Nanobody variants against an Inhibitor I9 domain-containing protein

The nanobody covered a patch of strands and adjoining loops, bordered by a helical stretch, on an Inhibitor I9 domain-containing protein from Pezizomycotina. All structures here were predicted by computer, and all outcomes were calculated from their interfaces rather than measured.

Target sequence, possibly one domain of the protein: MPTYIVTCKDDASPEQVESAKQHAKDQGGKITHEYSLIKGFAVEYPNDAVQTLESHEHIQTVEADQEVRTQ

Starting nanobody: ELQLVESGGGLVQAGGSLTVSCAASGRKLSYFHLAWSRQAPGKERELVAGISHLGSTNYADTVKGRFTISRDNAKNTLYLQMNSLKPEDTAMYYCAAEDFSPSLLGDPHIYWGQGTQVTVSG

The predicted pose of the binder on its target:
Amino acid sequence: MPTYIVTCKDDASPEQVESAKQHAKDQGGKITHEYSLIKGFAVEYPNDAVQTLESHEHIQTVEADQEVRTQ
Amino acid sequence: ELQLVESGGGLVQAGGSLTVSCAASGRKLSYFHLAWSRQAPGKERELVAGISHLGSTNYADTVKGRFTISRDNAKNTLYLQMNSLKPEDTAMYYCAAEDFSPSLLGDPHIYWGQGTQVTVSG
């Protein structure tokens, strides 16, 4: 499953960020990282279900992480 | 290695404005989530403003509407515009960068600058 980088809306509360993560897990996603500097997380998620993340009330952006880290 | 150097701090009167900058070298800032944090004497460091590698911003409630985070990838520099400054904004301001792309084998690393002092009198 591809990895997606999810950023929540600026006005999202900690509880709303947790709701977004739980929504992703409920759809079969696996949370791989929780970011410290922004309201967001990385999730392994079914490619054909990405619209369910993008449409979530508290999610602002979803970006596919297609870059392989070689550093 | 990513290196971060803050500048632009100083003494300013309450109600005034100040811009602090964070110059990066060694790596491009476009690969990072970025933030400004601050620490007043005797207090814990608190996150003030963040900007994702795609440009999405977030702010602490205590600064929302007064501070603006921005980045200039061509100059490899992060900025914080601070308006309507208050004495409680007095702190050491730190630039931070977190790698946005997770590794299958490791955790993201957070890079910190040495800080720039902002003092608001008034």

Numbering is sequential along each chain, not by an antibody scheme, and residues are the binder's unless marked as the target's. At the start, A35, L47, A96 and E98 surrounded target L37, while binder H33 lay against target Y35 and I38. CDR2 reached target D10 and E63, and CDR3 reached target D65.

Design 1. S101R+P102I, in CDR3, left the modelled interaction about as strong as at the start. S101 had hydrogen-bonded to target D65, and P102 had rested against target H33 and A42. In a shifted pose, both new residues bonded through their backbones to target H33. S56 gained a hydrogen bond to target T61 while H53 lost its bond to target E63, so gains and losses may have cancelled. The edits were not kept.

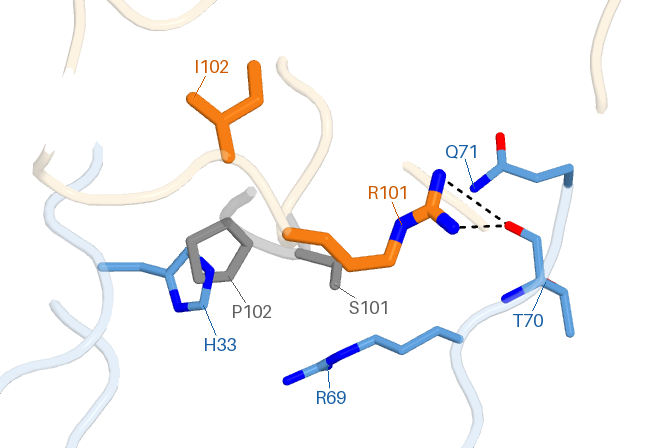
S101R+P102I with the old binder laid onto the new pose, showing old side chains in gray, new ones in orange, and target H33, R69, T70 and Q71 in blue. The close-ups each come from a single predicted structure, whose polar contacts are dashed; a bond that most other predictions lack is treated as absent in the text.

Design 2. With N58Q+S103R, the modelled interaction got stronger. In CDR2, N58 had simply lain against target D10, whereas the longer glutamine also reached target I38 and K39 and hydrogen-bonded to the backbone of target C8 and K39. In CDR3, S103 had lacked a steady partner, and arginine formed a salt bridge with target D65. Y31 and L104 also settled against target R69, and F100 against target Y35. Either edit could explain the gain, and both were carried forward.

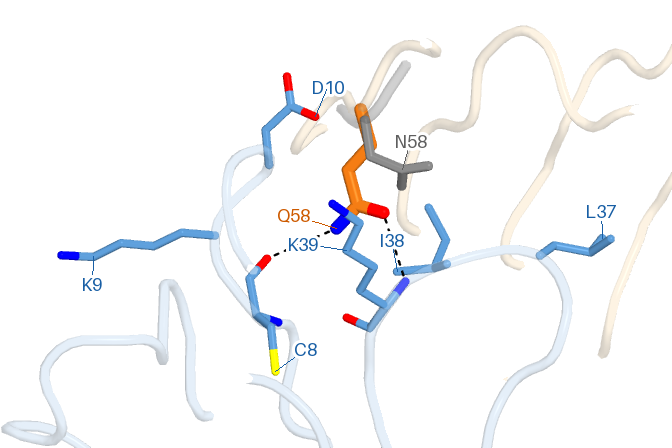
N58Q with target C8, K9, D10, L37, I38 and K39.

Design 3. L34N+L54M made no appreciable difference to the modelled interaction. L34 in CDR1 had only grazed target L37 and I38, and asparagine held no steady contact. In CDR2, methionine lay against target E63 as leucine had, suggesting that either nonpolar chain could serve. L104 lost contact with target R69, and design 2 remained the best design so far.

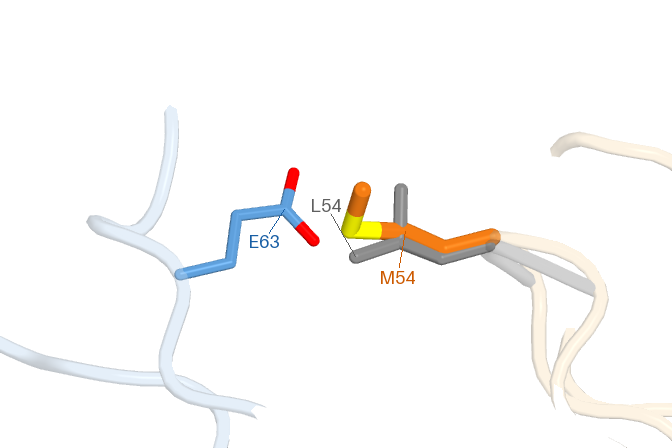
L54M beside target E63.

Design 4. After Y31D in CDR1, the modelled interaction was much the same. The tyrosine had leaned on target R69, but the shorter aspartate found no steady partner despite its complementary charge. L104 also left target R69, so packing on that arginine seemed to matter little. The edit was dropped.

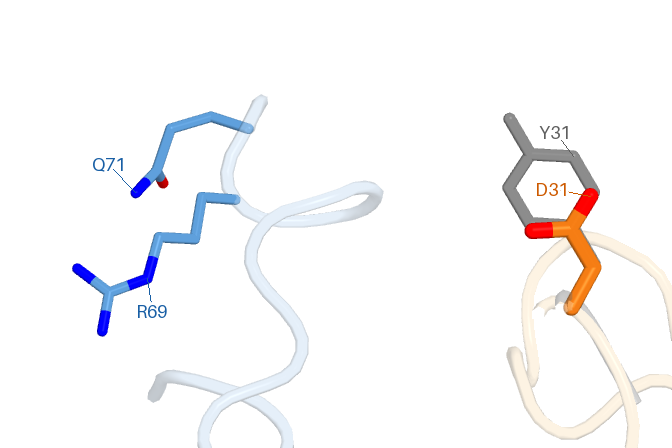
Y31D with target R69 and Q71.

Design 5. I51F+P102V also left the modelled interaction about level with design 2. Position 51 in CDR2 only brushed target I38 with either side chain. In CDR3, valine replaced proline's faint contacts with target T32 and A42 by packing against target T3, H33 and D65. R103 gained contact with target E67, but E98 lost a hydrogen bond to target H33, perhaps offsetting the extra packing. Neither edit was retained.

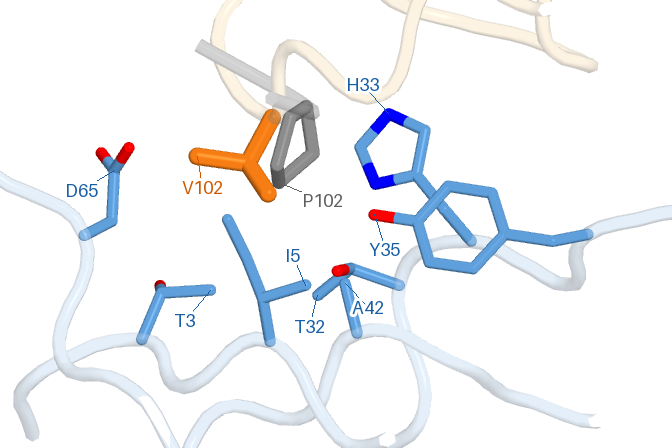
P102V with target T3, I5, T32, H33, Y35, A42 and D65.

Design 6. T57K in CDR2 made the modelled interaction neither clearly stronger nor weaker. Like threonine, lysine merely skimmed target D10, forming no salt bridge. Elsewhere, F100 lost contact with target Y35, L104 with target R69, and P108 with target H33, at no evident cost. Threonine stayed.

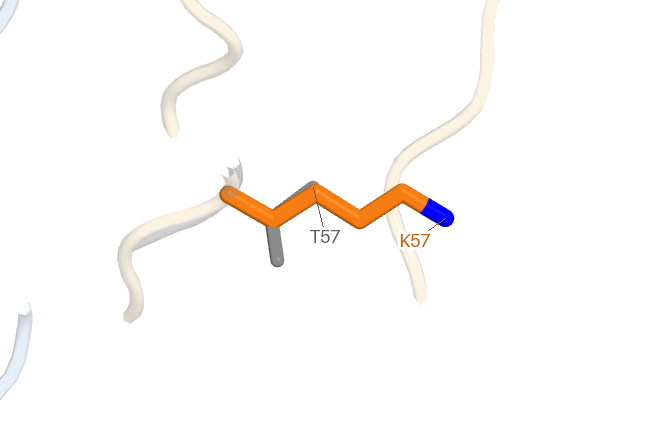
T57K, with no target residue near enough to be drawn.

Design 7. H33L+S52G weakened the modelled interaction. Binder H33 in CDR1 had spanned target Y35 and I38, but leucine held only the tyrosine. In CDR2, serine had lightly touched target T7 and I38, and glycine grazed only the latter. The hydrogen bond from S101 to target D65 went too, as did the contact of L104 with target R69. Poorer coverage of target I38 may have contributed, although the edits were not separated. Both were discarded.

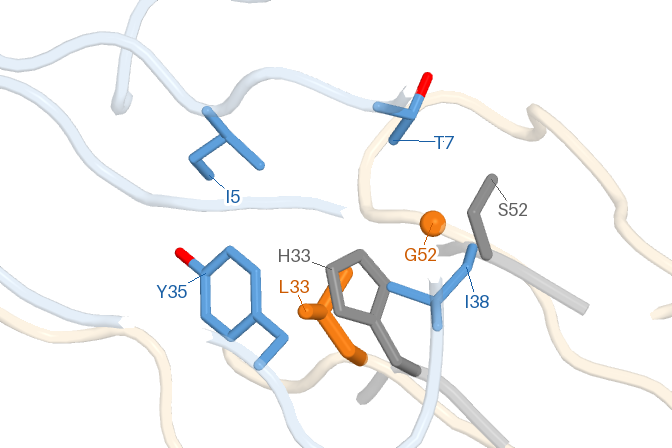
H33L+S52G with target I5, T7, Y35 and I38.

Design 8. S56Y in CDR2 made the modelled interaction stronger than in design 2. The small serine had scarcely reached target T7, Q60 and T61, whereas tyrosine packed against target Q60 and T61. This edit stood alone and so accounted for the gain, probably because its ring covered strand surface beyond serine's reach. This became the best design so far.

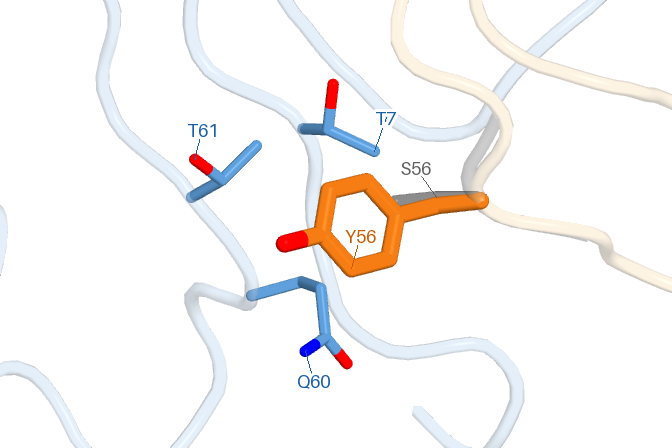
S56Y with target T7, Q60 and T61.

Design 9. With E98Q+R103S in CDR3, the modelled interaction got weaker. E98 had hydrogen-bonded to target H33 and the backbone of target S36 and L37; of these bonds, glutamine kept only that to target S36. Serine at 103 still hydrogen-bonded to target D65, but lacked arginine's salt bridge there and its reach to target Q66 and E67. P102 gained contact with target A42. Either lost charge could have mattered, since a carboxylate suits backbone NH groups and arginine suits an acidic patch. Design 8 stood.

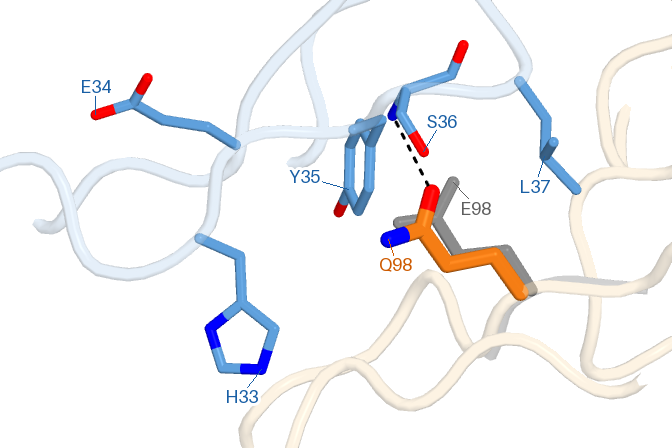
E98Q with target H33, E34, Y35, S36 and L37.

Design 10. G50N+S101R left the modelled interaction far weaker. G50 in CDR2 had made only glancing contact with target L37 and I38; asparagine pressed against both and hydrogen-bonded to the backbone of target L37. Arginine at 101 exchanged serine's hydrogen bonds with target D65 and R69 for a salt bridge to target D65. Meanwhile, Q58 lost target I38 and F100 lost target Y35. Crowding at position 50 is a plausible cause, as S101R was tolerated in design 1, though with another partner edit and pose. Neither edit was kept.

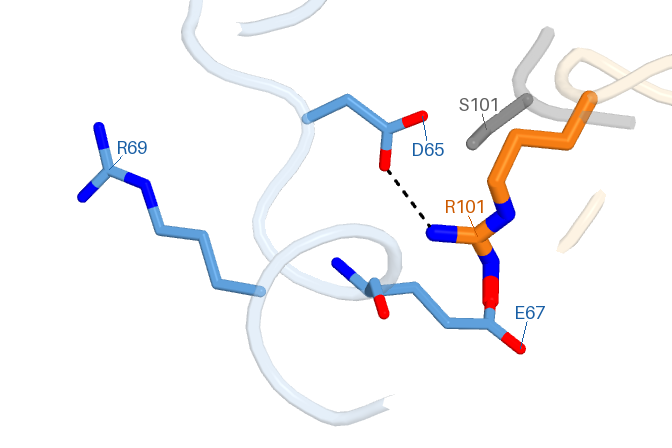
S101R with target D65, E67 and R69.

Design 11. D99H+F100A, in CDR3, strengthened the modelled interaction over design 8. D99 had formed a salt bridge with target R69, while histidine only brushed target Y35. Alanine gave up phenylalanine's packing against target I5 and Y35 but preserved its backbone hydrogen bond to target Y35. Y31 gained a hydrogen bond to the backbone of target Q66. These changes, mostly losses, do not readily explain the result. Both edits entered the best design so far.

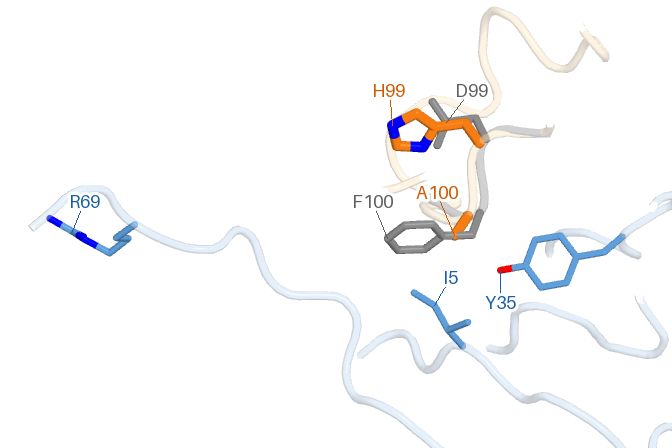
D99H+F100A with target I5, Y35 and R69.

Design 12. Under A35I+Q58K, the modelled interaction became much weaker. Isoleucine in CDR1 contacted target L37 as alanine had, but L47 lost its contact with that leucine, possibly displaced by the extra bulk. Lysine at 58 stayed against target D10 and I38 without glutamine's bonds to the backbone of target C8 and K39. Hydrogen bonds from Y59 to target D10 and Y31 to target Q66 also disappeared. Crowding, the missing amide or both could be responsible, and the pair was dropped.

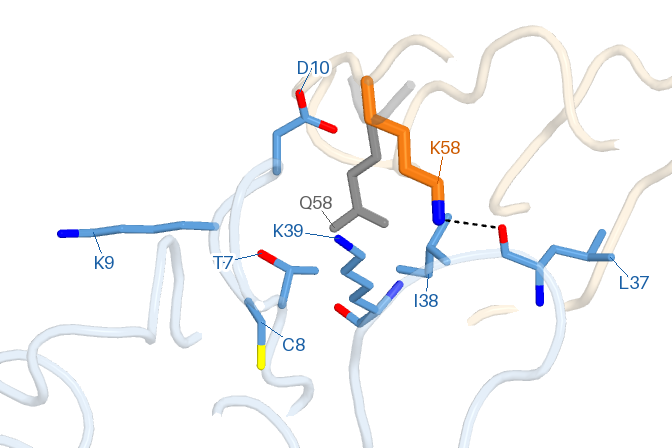
Q58K with target T7, C8, K9, D10, L37, I38 and K39.

Design 13. Y56L kept the modelled interaction roughly where design 11 had it. Tyrosine had covered target Q60 and T61, and leucine covered target T7 and T61 instead. An aromatic ring was apparently unnecessary as long as the side chain could pack on these strands. Tyrosine was retained.

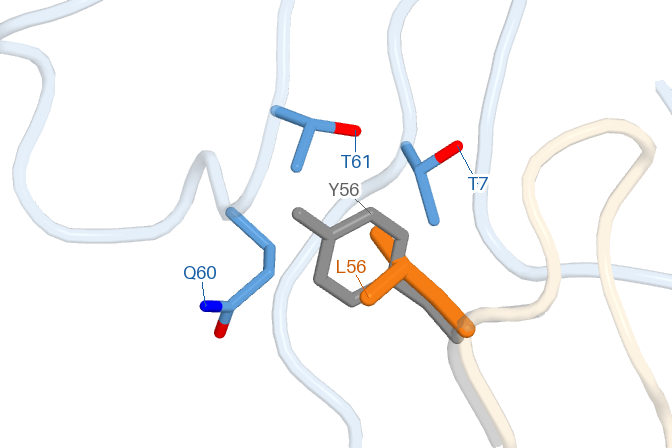
Y56L with target T7, Q60 and T61.

Design 14. H33M+Q58S produced a weaker modelled interaction. Methionine preserved the binder histidine's contacts with target Y35 and I38. Serine at 58, however, reached only target D10, giving up glutamine's backbone bonds and its packing against target I38 and K39. That made position 58 the likelier cause, without clearing the methionine. Design 11 remained the best design so far.

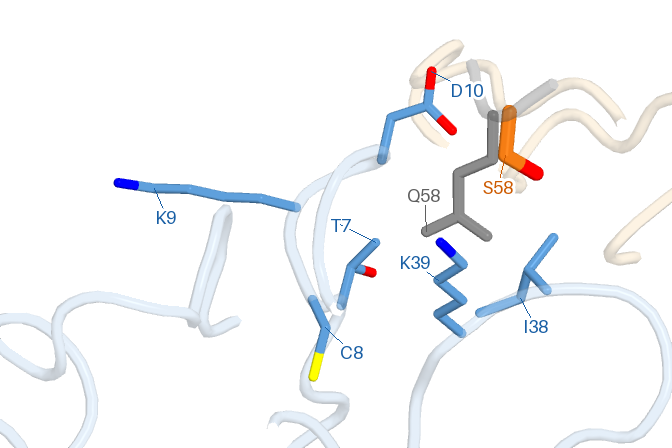
Q58S with target T7, C8, K9, D10, I38 and K39.

Design 15. With L34Q+L104H, the modelled interaction grew stronger. In CDR1, leucine had grazed target L37, and glutamine grazed target L37 and I38. Position 104 in CDR3 had no steady target contact before or after, and Y31 lost its hydrogen bond to target Q66. The contacts do not account for the improvement. Both edits were carried forward.

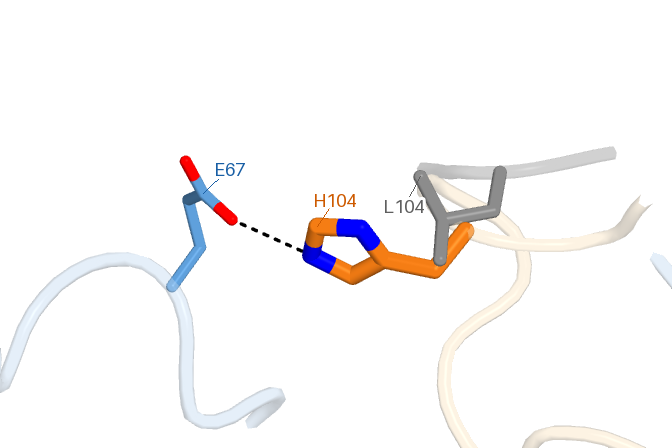
L104H with target E67.

Design 16. Y56F+A97T made the modelled interaction weaker than in design 15. Phenylalanine covered target Q60 and T61 as tyrosine had, and position 97 in CDR3 remained in slight contact with target L37. Packing against target S36 passed from E98 to I110. The branched threonine may have disturbed neighbouring E98, or the missing hydroxyl may have mattered, although leucine managed without it in design 13. Neither edit was kept.

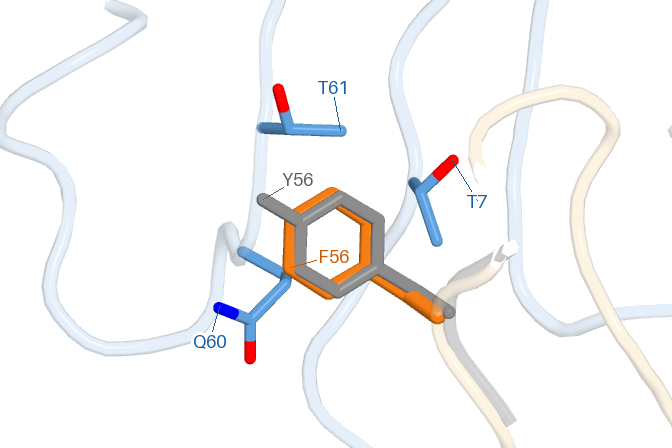
Y56F with target T7, Q60 and T61.

Design 15 ranked best overall, with a modelled interaction far stronger than the start's and a confidently predicted interface. It carried L34Q+S56Y+N58Q+D99H+F100A+S103R+L104H.

Final sequence: ELQLVESGGGLVQAGGSLTVSCAASGRKLSYFHQAWSRQAPGKERELVAGISHLGYTQYADTVKGRFTISRDNAKNTLYLQMNSLKPEDTAMYYCAAEHASPRHLGDPHIYWGQGTQVTVSG

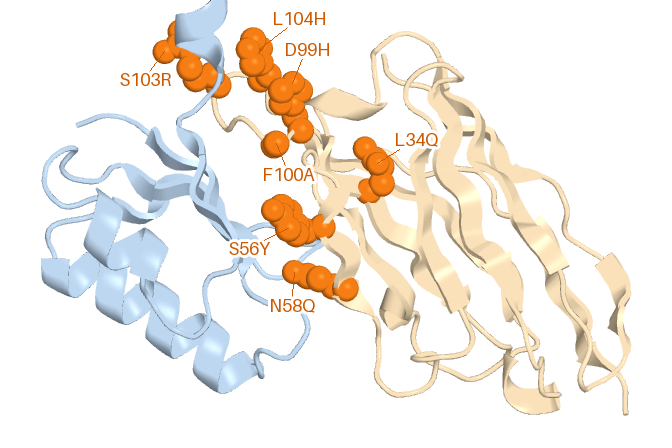
The whole final complex, with the target in pale blue, the binder in pale orange and side chains that differ from the start as orange spheres.

The predictions favor a close fit around the target loop from Y35 to K39. Target L37 sat among nonpolar A35, L47, A96 and I110, while binder H33 covered target Y35 and I38. Glutamate at 98 and glutamine at 58 suited the target's exposed backbone. On the strands, the predictions favor a sizeable side chain at 56, tyrosine or leucine, against target T61, with H53 and a nonpolar residue at 54 meeting target E63. Positive side chains matched the acidic edges, K64 at target D10 and R103 at target D65 or, in the final model, E67. Position 100 kept its backbone bond without a ring, and the pairs H99 with A100 and Q34 with H104 were favored for unclear reasons.

The predictions argue against enlarging A35 or G50 beside target L37, replacing Q58 with lysine or serine, removing the charges at 98 and 103 together, and the pairs H33L+S52G and Y56F+A97T. Each warning rests on paired edits, so the share of any single position remains uncertain.